# Editing a minibinder against a PIN family toxin

The target is a putative toxin-antitoxin system toxin component of the PIN family, from Niveibacterium.

Target sequence: MSALLETLPPQPRVLLDSNTVLALWLFRDPKLPHLREACEAGRFALLAREETLEELRRVLAYPQFAVAPDAQAALLAEYRARVELVPAIELEYLLPKCRDTDDQKFIELAFTGNANLLLSRDKAVLRLAKHRLLRERVAIITPEAFERWLSVAAG

Starting minibinder: QSSFQKWLEENMDPREVFKWVFENMFGMEFDEEKYEEFKERIKDVESLEEYHQRLVEFARENQ

The two are predicted to dock like this:
């Protein structure tokens, strides 16, 4: 378990990648109940940027999901209402590059938004948890690991 | 055959959703045999919400 979890502020700053947002609210993964409840109760400052919201909009529209347009819009609107928008800023550093280039925007947001946590199942993202620029700054862990932490912390 | 099952056949690409969940949510390769097994498990599903929950549960079982 990351030592960063031991020092979280009262309202942690949490960044969810797009697949985690879908797991919580499109697929409603039954193994993530504490995470979903905490997000819905406003326990976290959920971070987003226009770029990450645009990705979510595109993914919700994938024809294979067959999500009706009004349901797509409702999910996005509910998520947008929960998030703190972090403005884009020019980076002063070269951040580590994620091998999955679509995820680079989440690494940048985690750094510039002062995230306490970035939740992802993507191995390329998780590999960056040990990088010198990130390891003492943001906990990069799976939604399942944080779900387990939340269930113990609540008890 | 339920009306949801008819709707599913007409409106969704279940193979592509299954592939997407396995590959993008769980980092697993698509497996035709697992897809066929999943189809047997969801024959009684009557809503898209239940379908999605069953799919994620199935993918987790096969990690």
């Amino acid at each position: 378990m990351s030592a960063l979890l031991e020092t979280l502020p009262p309202q942690p700053r949490v960044l969810l990648d797009s697949n985690t947002v879908l797991a919580l609210w499109l697929f409603r993964d039954p193994k993530l109940p504490h995470l979903r409840e905490a997000c819905e109760a406003g326990r976290f400052a959920l971070l987003a940027r226009e770029e990450t919201l645009e990705e979510l909009r595109r993914v919700l529209a994938y024809p294979q999901f067959a999500v009706a347009p009004d349901a797509q819009a409702a999910l996005l609107a509910e998520y947008r209402a929960r998030v703190e928008l972090v403005p884009a800023i020019e980076l002063e550093y070269l951040l580590p590059k994620c091998r999955d280039t679509d995820d680079q925007k989440f690494i940048e947001l985690a750094f510039t938004g002062n995230a306490n946590l970035l939740l992802s199942r993507d191995k390329a993202v998780l590999r960056l948890a040990k990088h010198r620029l990130l390891r003492e700054r943001v906990a990069i862990i799976t939604p399942e690991a944080f779900e387990r932490w939340l269930s113990v912390a609540a008890g | 055959q339920s009306s949801f099952q008819k709707w599913l056949e007409e409106n969704m690409d279940p193979r592509e959703v299954f592939k997407w969940v396995f590959e993008n949510m769980f980092g697993m390769e698509f497996d035709e045999e697992k897809y066929e097994e999943f189809k047997e498990r969801i024959k009684d599903v009557e809503s898209l919400e239940e379908y999605h929950q069953r799919l994620v549960e199935f993918a987790r079982e096969n990690q």

Every structure and outcome here is predicted by a model, and none has been measured.

## 1. Binder positions 12 and 20

The first mutant combines M to L at position 12 with W to K at position 20, and it ranks lower than the starting design. In that design, M12 rests against target A66, while W20 lies among target N19, L22, V59, Y62 and F65. The model cannot place the mutant reliably. A charged lysine plausibly suits this largely nonpolar patch poorly, although the edits are not tested separately.

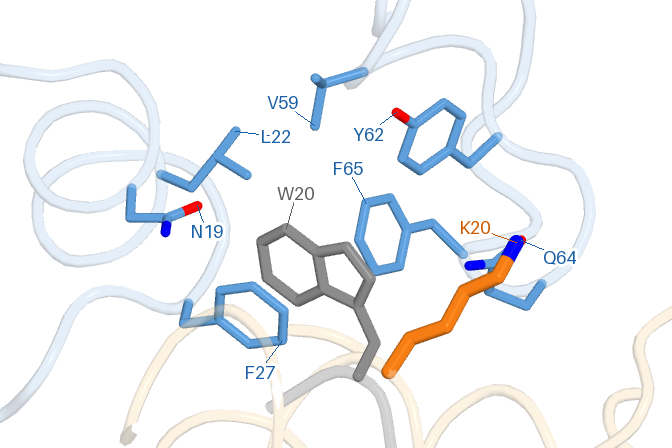
W to K at position 20, overlaid on the earlier pose near target L22, Y62 and F65, with the old side chain gray, the new one orange and target residues blue. Dashes in these pictures mark polar contacts in a single prediction; some don't hold up in repeat predictions, and the text doesn't count them.

## 2. Binder position 16

E to A at position 16 leaves the ranking essentially unchanged. The glutamate leans on target Q64, which the alanine only grazes, so that contact seems to contribute little. The starting design remains the current lead.

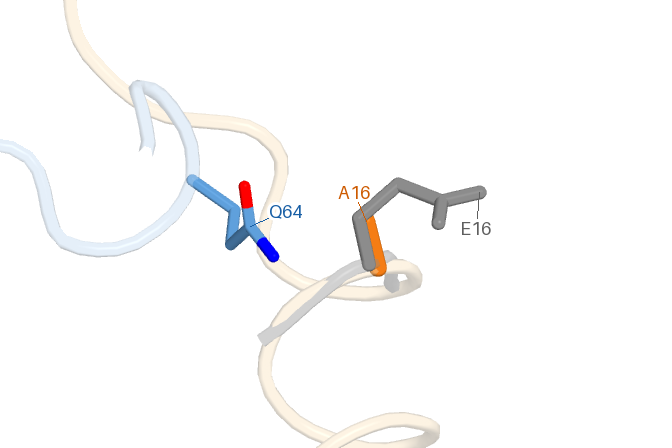
E to A at position 16, beside target Q64.

## 3. Binder positions 26 and 49

With F to I at position 26 and E to Q at position 49, the mutant performs about as well as the current lead in silico. Position 26 loses its contact with target R121, and position 49 its salt bridge to target R28. Elsewhere, binder V17 reaches target F27 and binder H52 hydrogen-bonds to the backbone of target F65, while binder W20 leaves target V59. The lost interactions may be minor, or the gains may offset them. Neither edit is kept.

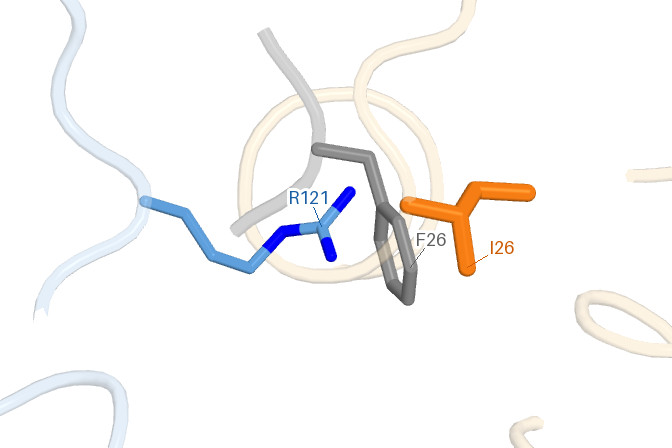
F to I at position 26, beside target R121.

## 4. Binder positions 16 and 52

E to Q at position 16, together with H to F at position 52, is expected to reduce affinity. In the current lead, E16 touches target Q64, and H52, on helix 4, sits against target L26 and F27. No dependable pose emerges for the mutant, so contacts cannot explain the decline or assign it to either edit.

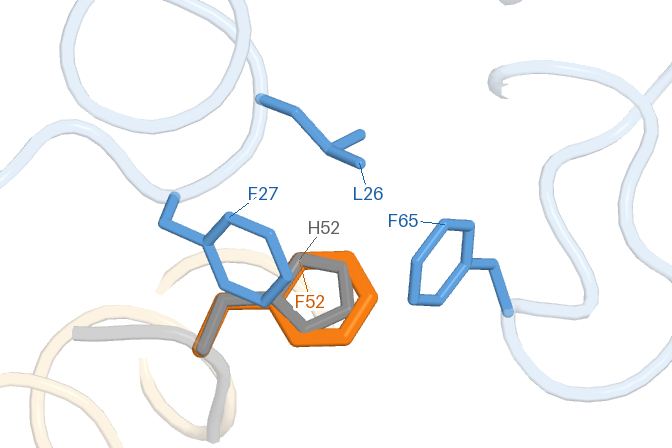
H to F at position 52, near target L26, F27 and F65.

## 5. Binder positions 48 and 60

This mutant carries L to Q at position 48 and R to Y at position 60. It outperforms the starting design in silico and becomes the current lead.

L48 hardly reaches target F65 and A66, whereas the glutamine's amide hydrogen-bonds to the F65 backbone. R60 forms salt bridges with target D29 and E144, but also brings its positive charge close to target R121. The neutral tyrosine hydrogen-bonds to D29 and R121 and lies against D29 and K31 of the target. Relief of charge repulsion and the new backbone bond could both help, and their shares are unknown.

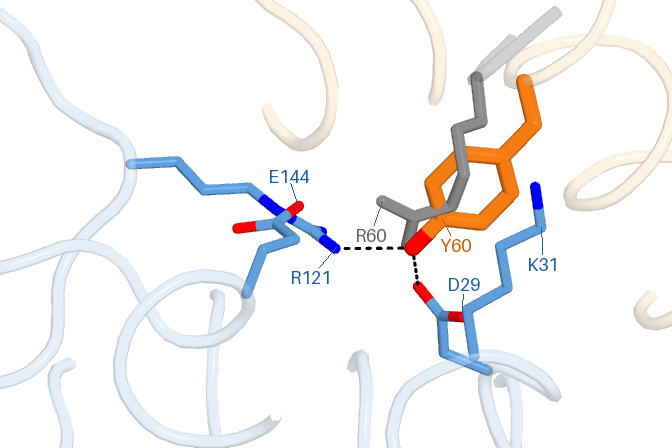
R to Y at position 60, among target D29, K31, R121 and E144.

## 6. Binder positions 17 and 26

Pairing V to I at position 17 with F to V at position 26 gives a mutant that ranks far lower. In the current lead, V17 nestles against target F27, Q64 and F65, while F26 only brushes target D29. The mutant's placement is uncertain. Isoleucine's extra carbon may crowd a snug site, but the edit at 26 could also be responsible.

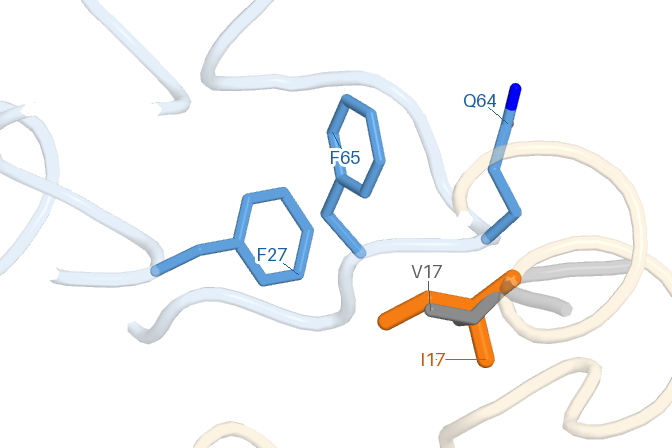
V to I at position 17, near target F27, Q64 and F65.

## 7. Binder positions 13 and 60

D to T at position 13 and Y to W at position 60 are together expected to reduce affinity sharply. D13, in a binder loop, touches target Q64 and shares a backbone-to-backbone hydrogen bond with it. Y60 bonds to target D29 and R121. The model finds no convincing pose for the mutant. Tryptophan is bulkier and lacks the hydroxyl, and threonine might reshape the loop, so either edit could do harm.

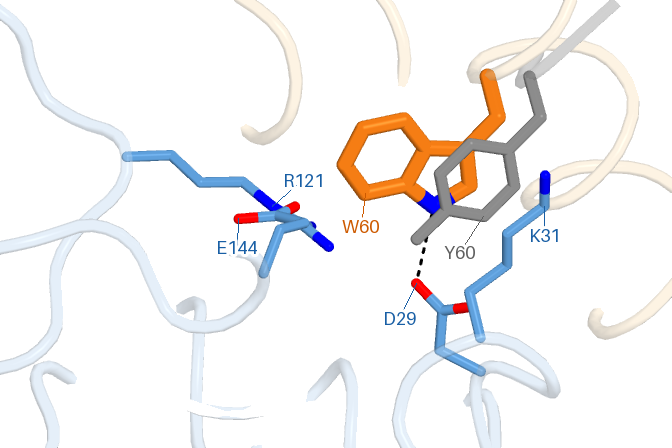
Y to W at position 60, near target D29, K31, R121 and E144.

## 8. Binder position 60

On its own, Y to Q at position 60 underperforms the current lead by a wide margin in silico. The tyrosine's contacts with target D29, K31 and R121 give way to a complex that cannot be modelled with confidence. Glutamine can also form hydrogen bonds, so polarity alone seems insufficient. The ring's reach, rigidity and flat surface probably matter too.

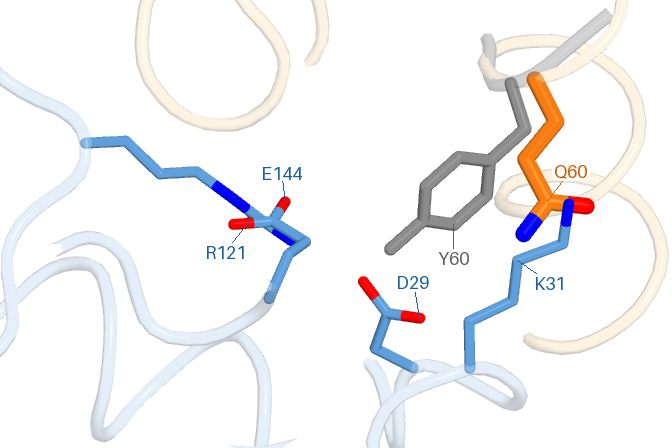
Y to Q at position 60, overlaid on the earlier pose near target D29, K31, R121 and E144.

## 9. Binder positions 16 and 20

The next mutant has E to G at position 16 and W to F at position 20. It ranks higher, and both edits enter the current lead.

Glycine all but gives up the contact with target Q64, as alanine did without penalty. W20 touches target N19, L22, F27 and F65 in the previous lead, while the smaller F20 settles against L22, Y62 and F65. Binder M25, F26 and E57 also gain contacts with target N19, R121 and P30, respectively. A more compact ring may let helix 2 seat better, though glycine could share the credit.

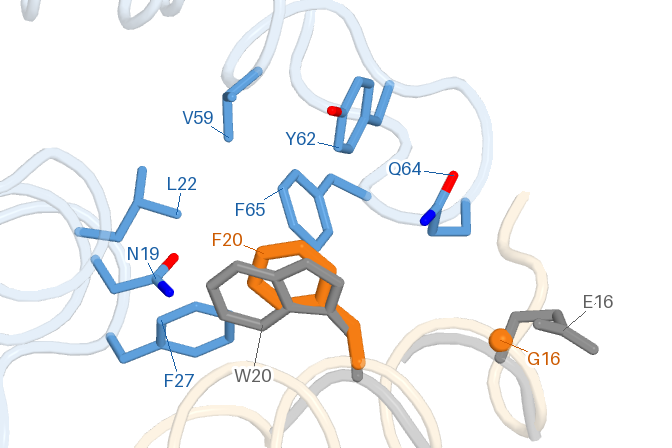
W to F at position 20 and E to G at position 16, near target L22, Y62, Q64 and F65.

## 10. Binder positions 21 and 25

A large drop in rank follows V to I at position 21 combined with M to I at position 25. In the current lead, both helix 2 residues press on target F27, and M25 also reaches target N19 and A23. The mutant yields no trustworthy pose. Isoleucine is larger than valine and less flexible than methionine, so a shape mismatch at either site is plausible even though both stay hydrophobic.

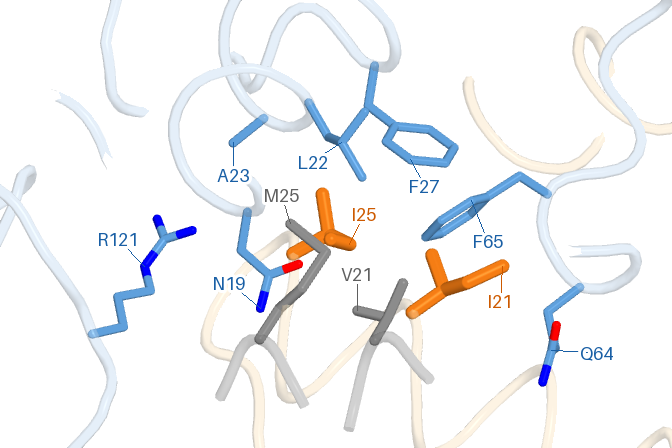
V to I at position 21 and M to I at position 25, near target N19, A23 and F27.

## 11. Binder positions 17 and 60

V to A at position 17, with Y to K at position 60, is expected to reduce affinity greatly. In the current lead, V17 contacts target F27 and F65, and Y60 hydrogen-bonds to target D29, R121 and E144. How the mutant would sit is unresolved. Alanine offers less nonpolar surface, and lysine trades the ring for a positive charge near target K31 and R121. Both could be costly.

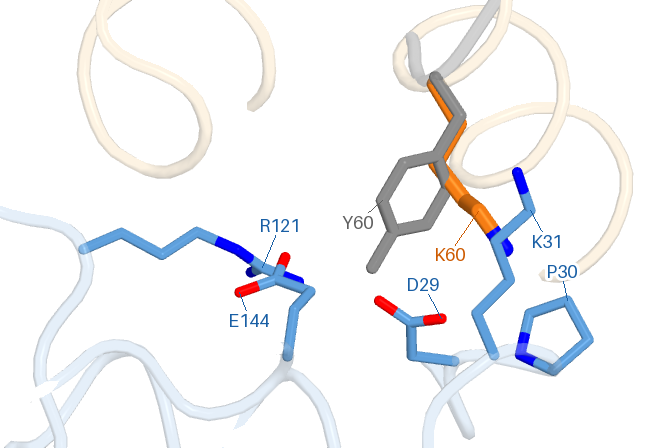
Y to K at position 60, overlaid on the earlier pose near target D29, K31, R121 and E144.

## 12. Binder positions 21 and 48

The mutant with V to I at position 21 and Q to M at position 48 badly underperforms in silico. I21 still touches target F27. M48, however, cannot reproduce the glutamine's hydrogen bond to the target F65 backbone and makes no lasting contact. Binder W7, V17 and E57 also lose their hold on target A66, F27 and P30, respectively. The missing bond is a likely cause, but I21 appears in mutant 10 as well and may contribute.

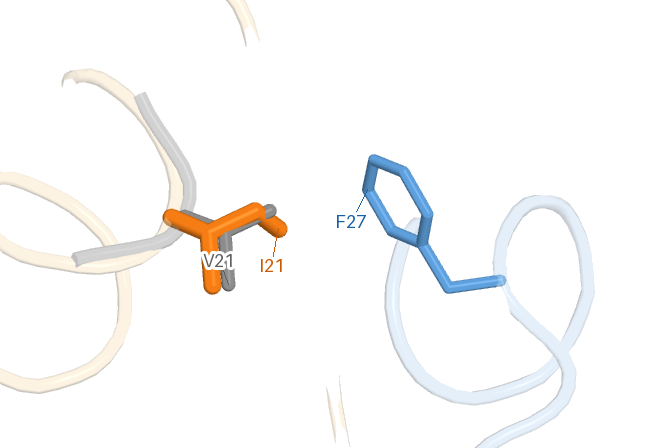
V to I at position 21, beside target F27.

## 13. Binder position 17

Tested alone, V to A at position 17 ranks lower than the current lead. The alanine touches target Q64 but no longer reaches F27 or F65. On helix 4, binder H52 loses a hydrogen bond to the target L26 backbone, and binder V56 parts from target P30. Valine apparently fills space that helps seat the whole binder. The decline is milder than in mutant 11, which suggests that K60 added to the loss there.

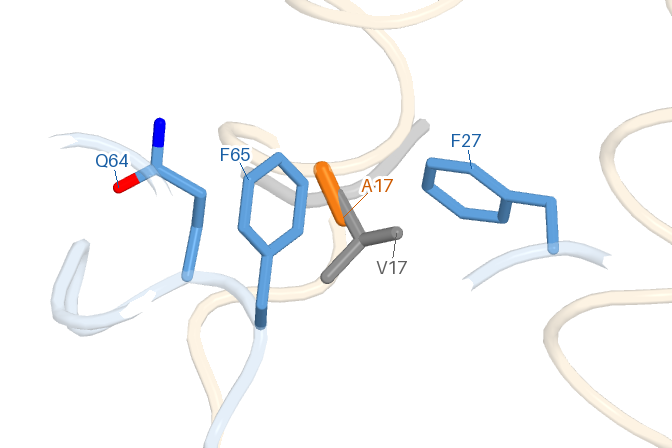
V to A at position 17, near target F27, Q64 and F65.

## 14. Binder position 52

H to F at position 52, now by itself, is expected to enhance affinity substantially, and this mutant becomes the current lead. Phenylalanine gives up histidine's hydrogen bond to the target L26 backbone, keeps the packing against L26 and F27, and extends it to F65. Binder Q48 gains a hydrogen bond to the target A66 backbone. A fully nonpolar ring seems to suit these hydrophobic neighbours.

The same edit was part of mutant 4, which ranked lower. That mutant had Q16 and lacked the edits since adopted at 20, 48 and 60, so the benefit may depend on context or may have been masked.

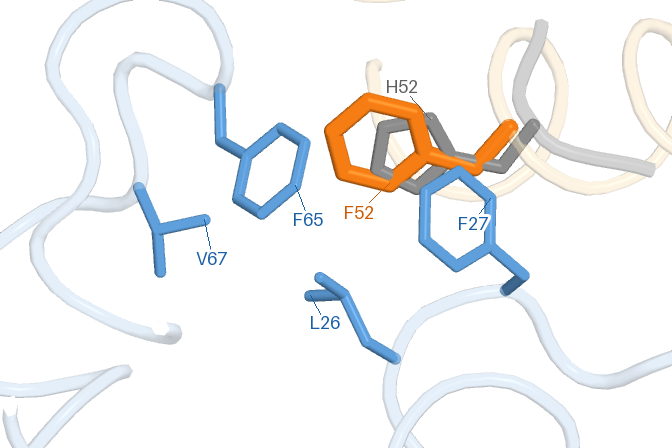
H to F at position 52, near target L26, F27, F65 and V67.

## 15. Binder position 20

With F to V at position 20, the design underperforms the current lead in silico. Valine retains the contact with target F65 but falls short of L22 and Y62. The designs with tryptophan or phenylalanine here rank above their lysine or valine mutants, which suggests that this patch prefers an aromatic ring.

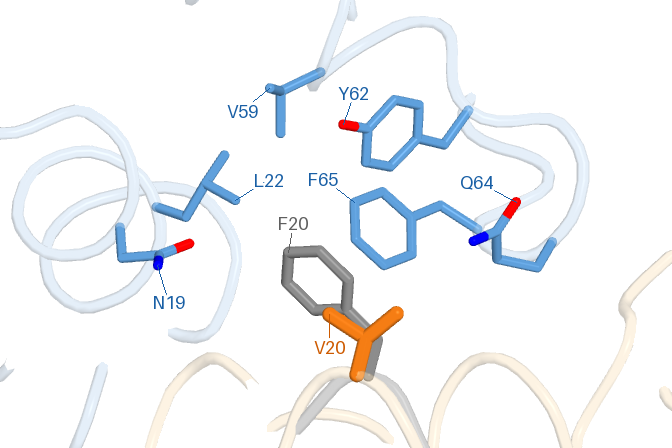
F to V at position 20, near target L22, Y62 and F65.

## 16. Binder positions 12 and 60

Combining M to V at position 12 with Y to E at position 60 ranks far lower. In the current lead, M12 rests on target A66 and Y60 bonds to target D29, R121 and E144. No reliable arrangement is found for the mutant. Glutamate would put a negative charge near the acidic D29 and E144 while removing the ring, although the shorter side chain at 12 may also matter.

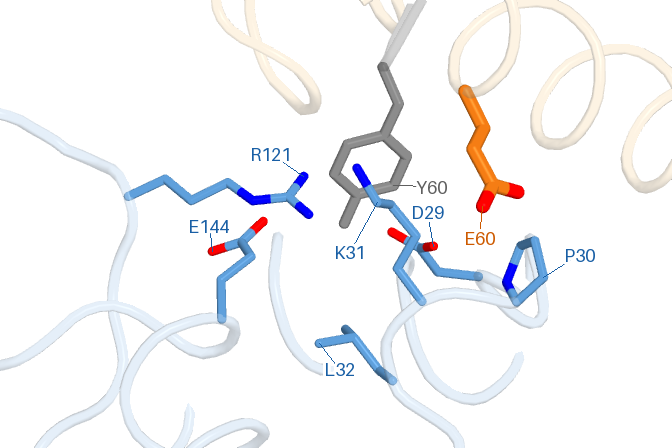
Y to E at position 60, near target D29, K31, R121 and E144.

## What the predictions favor

The best design is mutant 14, which ranks far higher than the start and has a confidently modelled interface. Its edits are E to G at position 16, W to F at position 20, L to Q at position 48, H to F at position 52 and R to Y at position 60.

Final minibinder: QSSFQKWLEENMDPRGVFKFVFENMFGMEFDEEKYEEFKERIKDVESQEEYFQRLVEFAYENQ

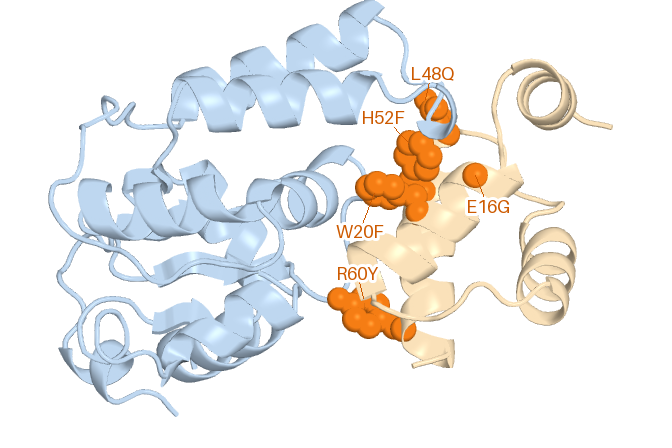
The final complex, with the target pale blue, the binder pale orange and the side chains that differ from the start as orange spheres.

The predictions favor closely fitted nonpolar side chains around target L22, L26, F27, Y62 and F65. Binder F20 and F52 supply aromatic rings, supported by V17, V21 and M25. Shrinking 17 or 20 to alanine or valine, respectively, lowers the rank. Mutants with isoleucine at 17, 21 or 25 also fare poorly, though always alongside another edit.

At the polar sites, the predictions favor glutamine at binder position 48, bonding to the target backbone at F65 and A66, and tyrosine at 60, whose neutral hydroxyl suits the mixed charges of target D29, R121 and E144. Every replacement of that tyrosine ranks far lower, although only glutamine is tested alone.

Binder position 16 can be small, and positions 26 and 49 appear more forgiving. The changes to avoid are those that leave the hydrophobic patch underfilled, bring charge into it, or remove the hydrogen-bonding side chains at 48 and 60.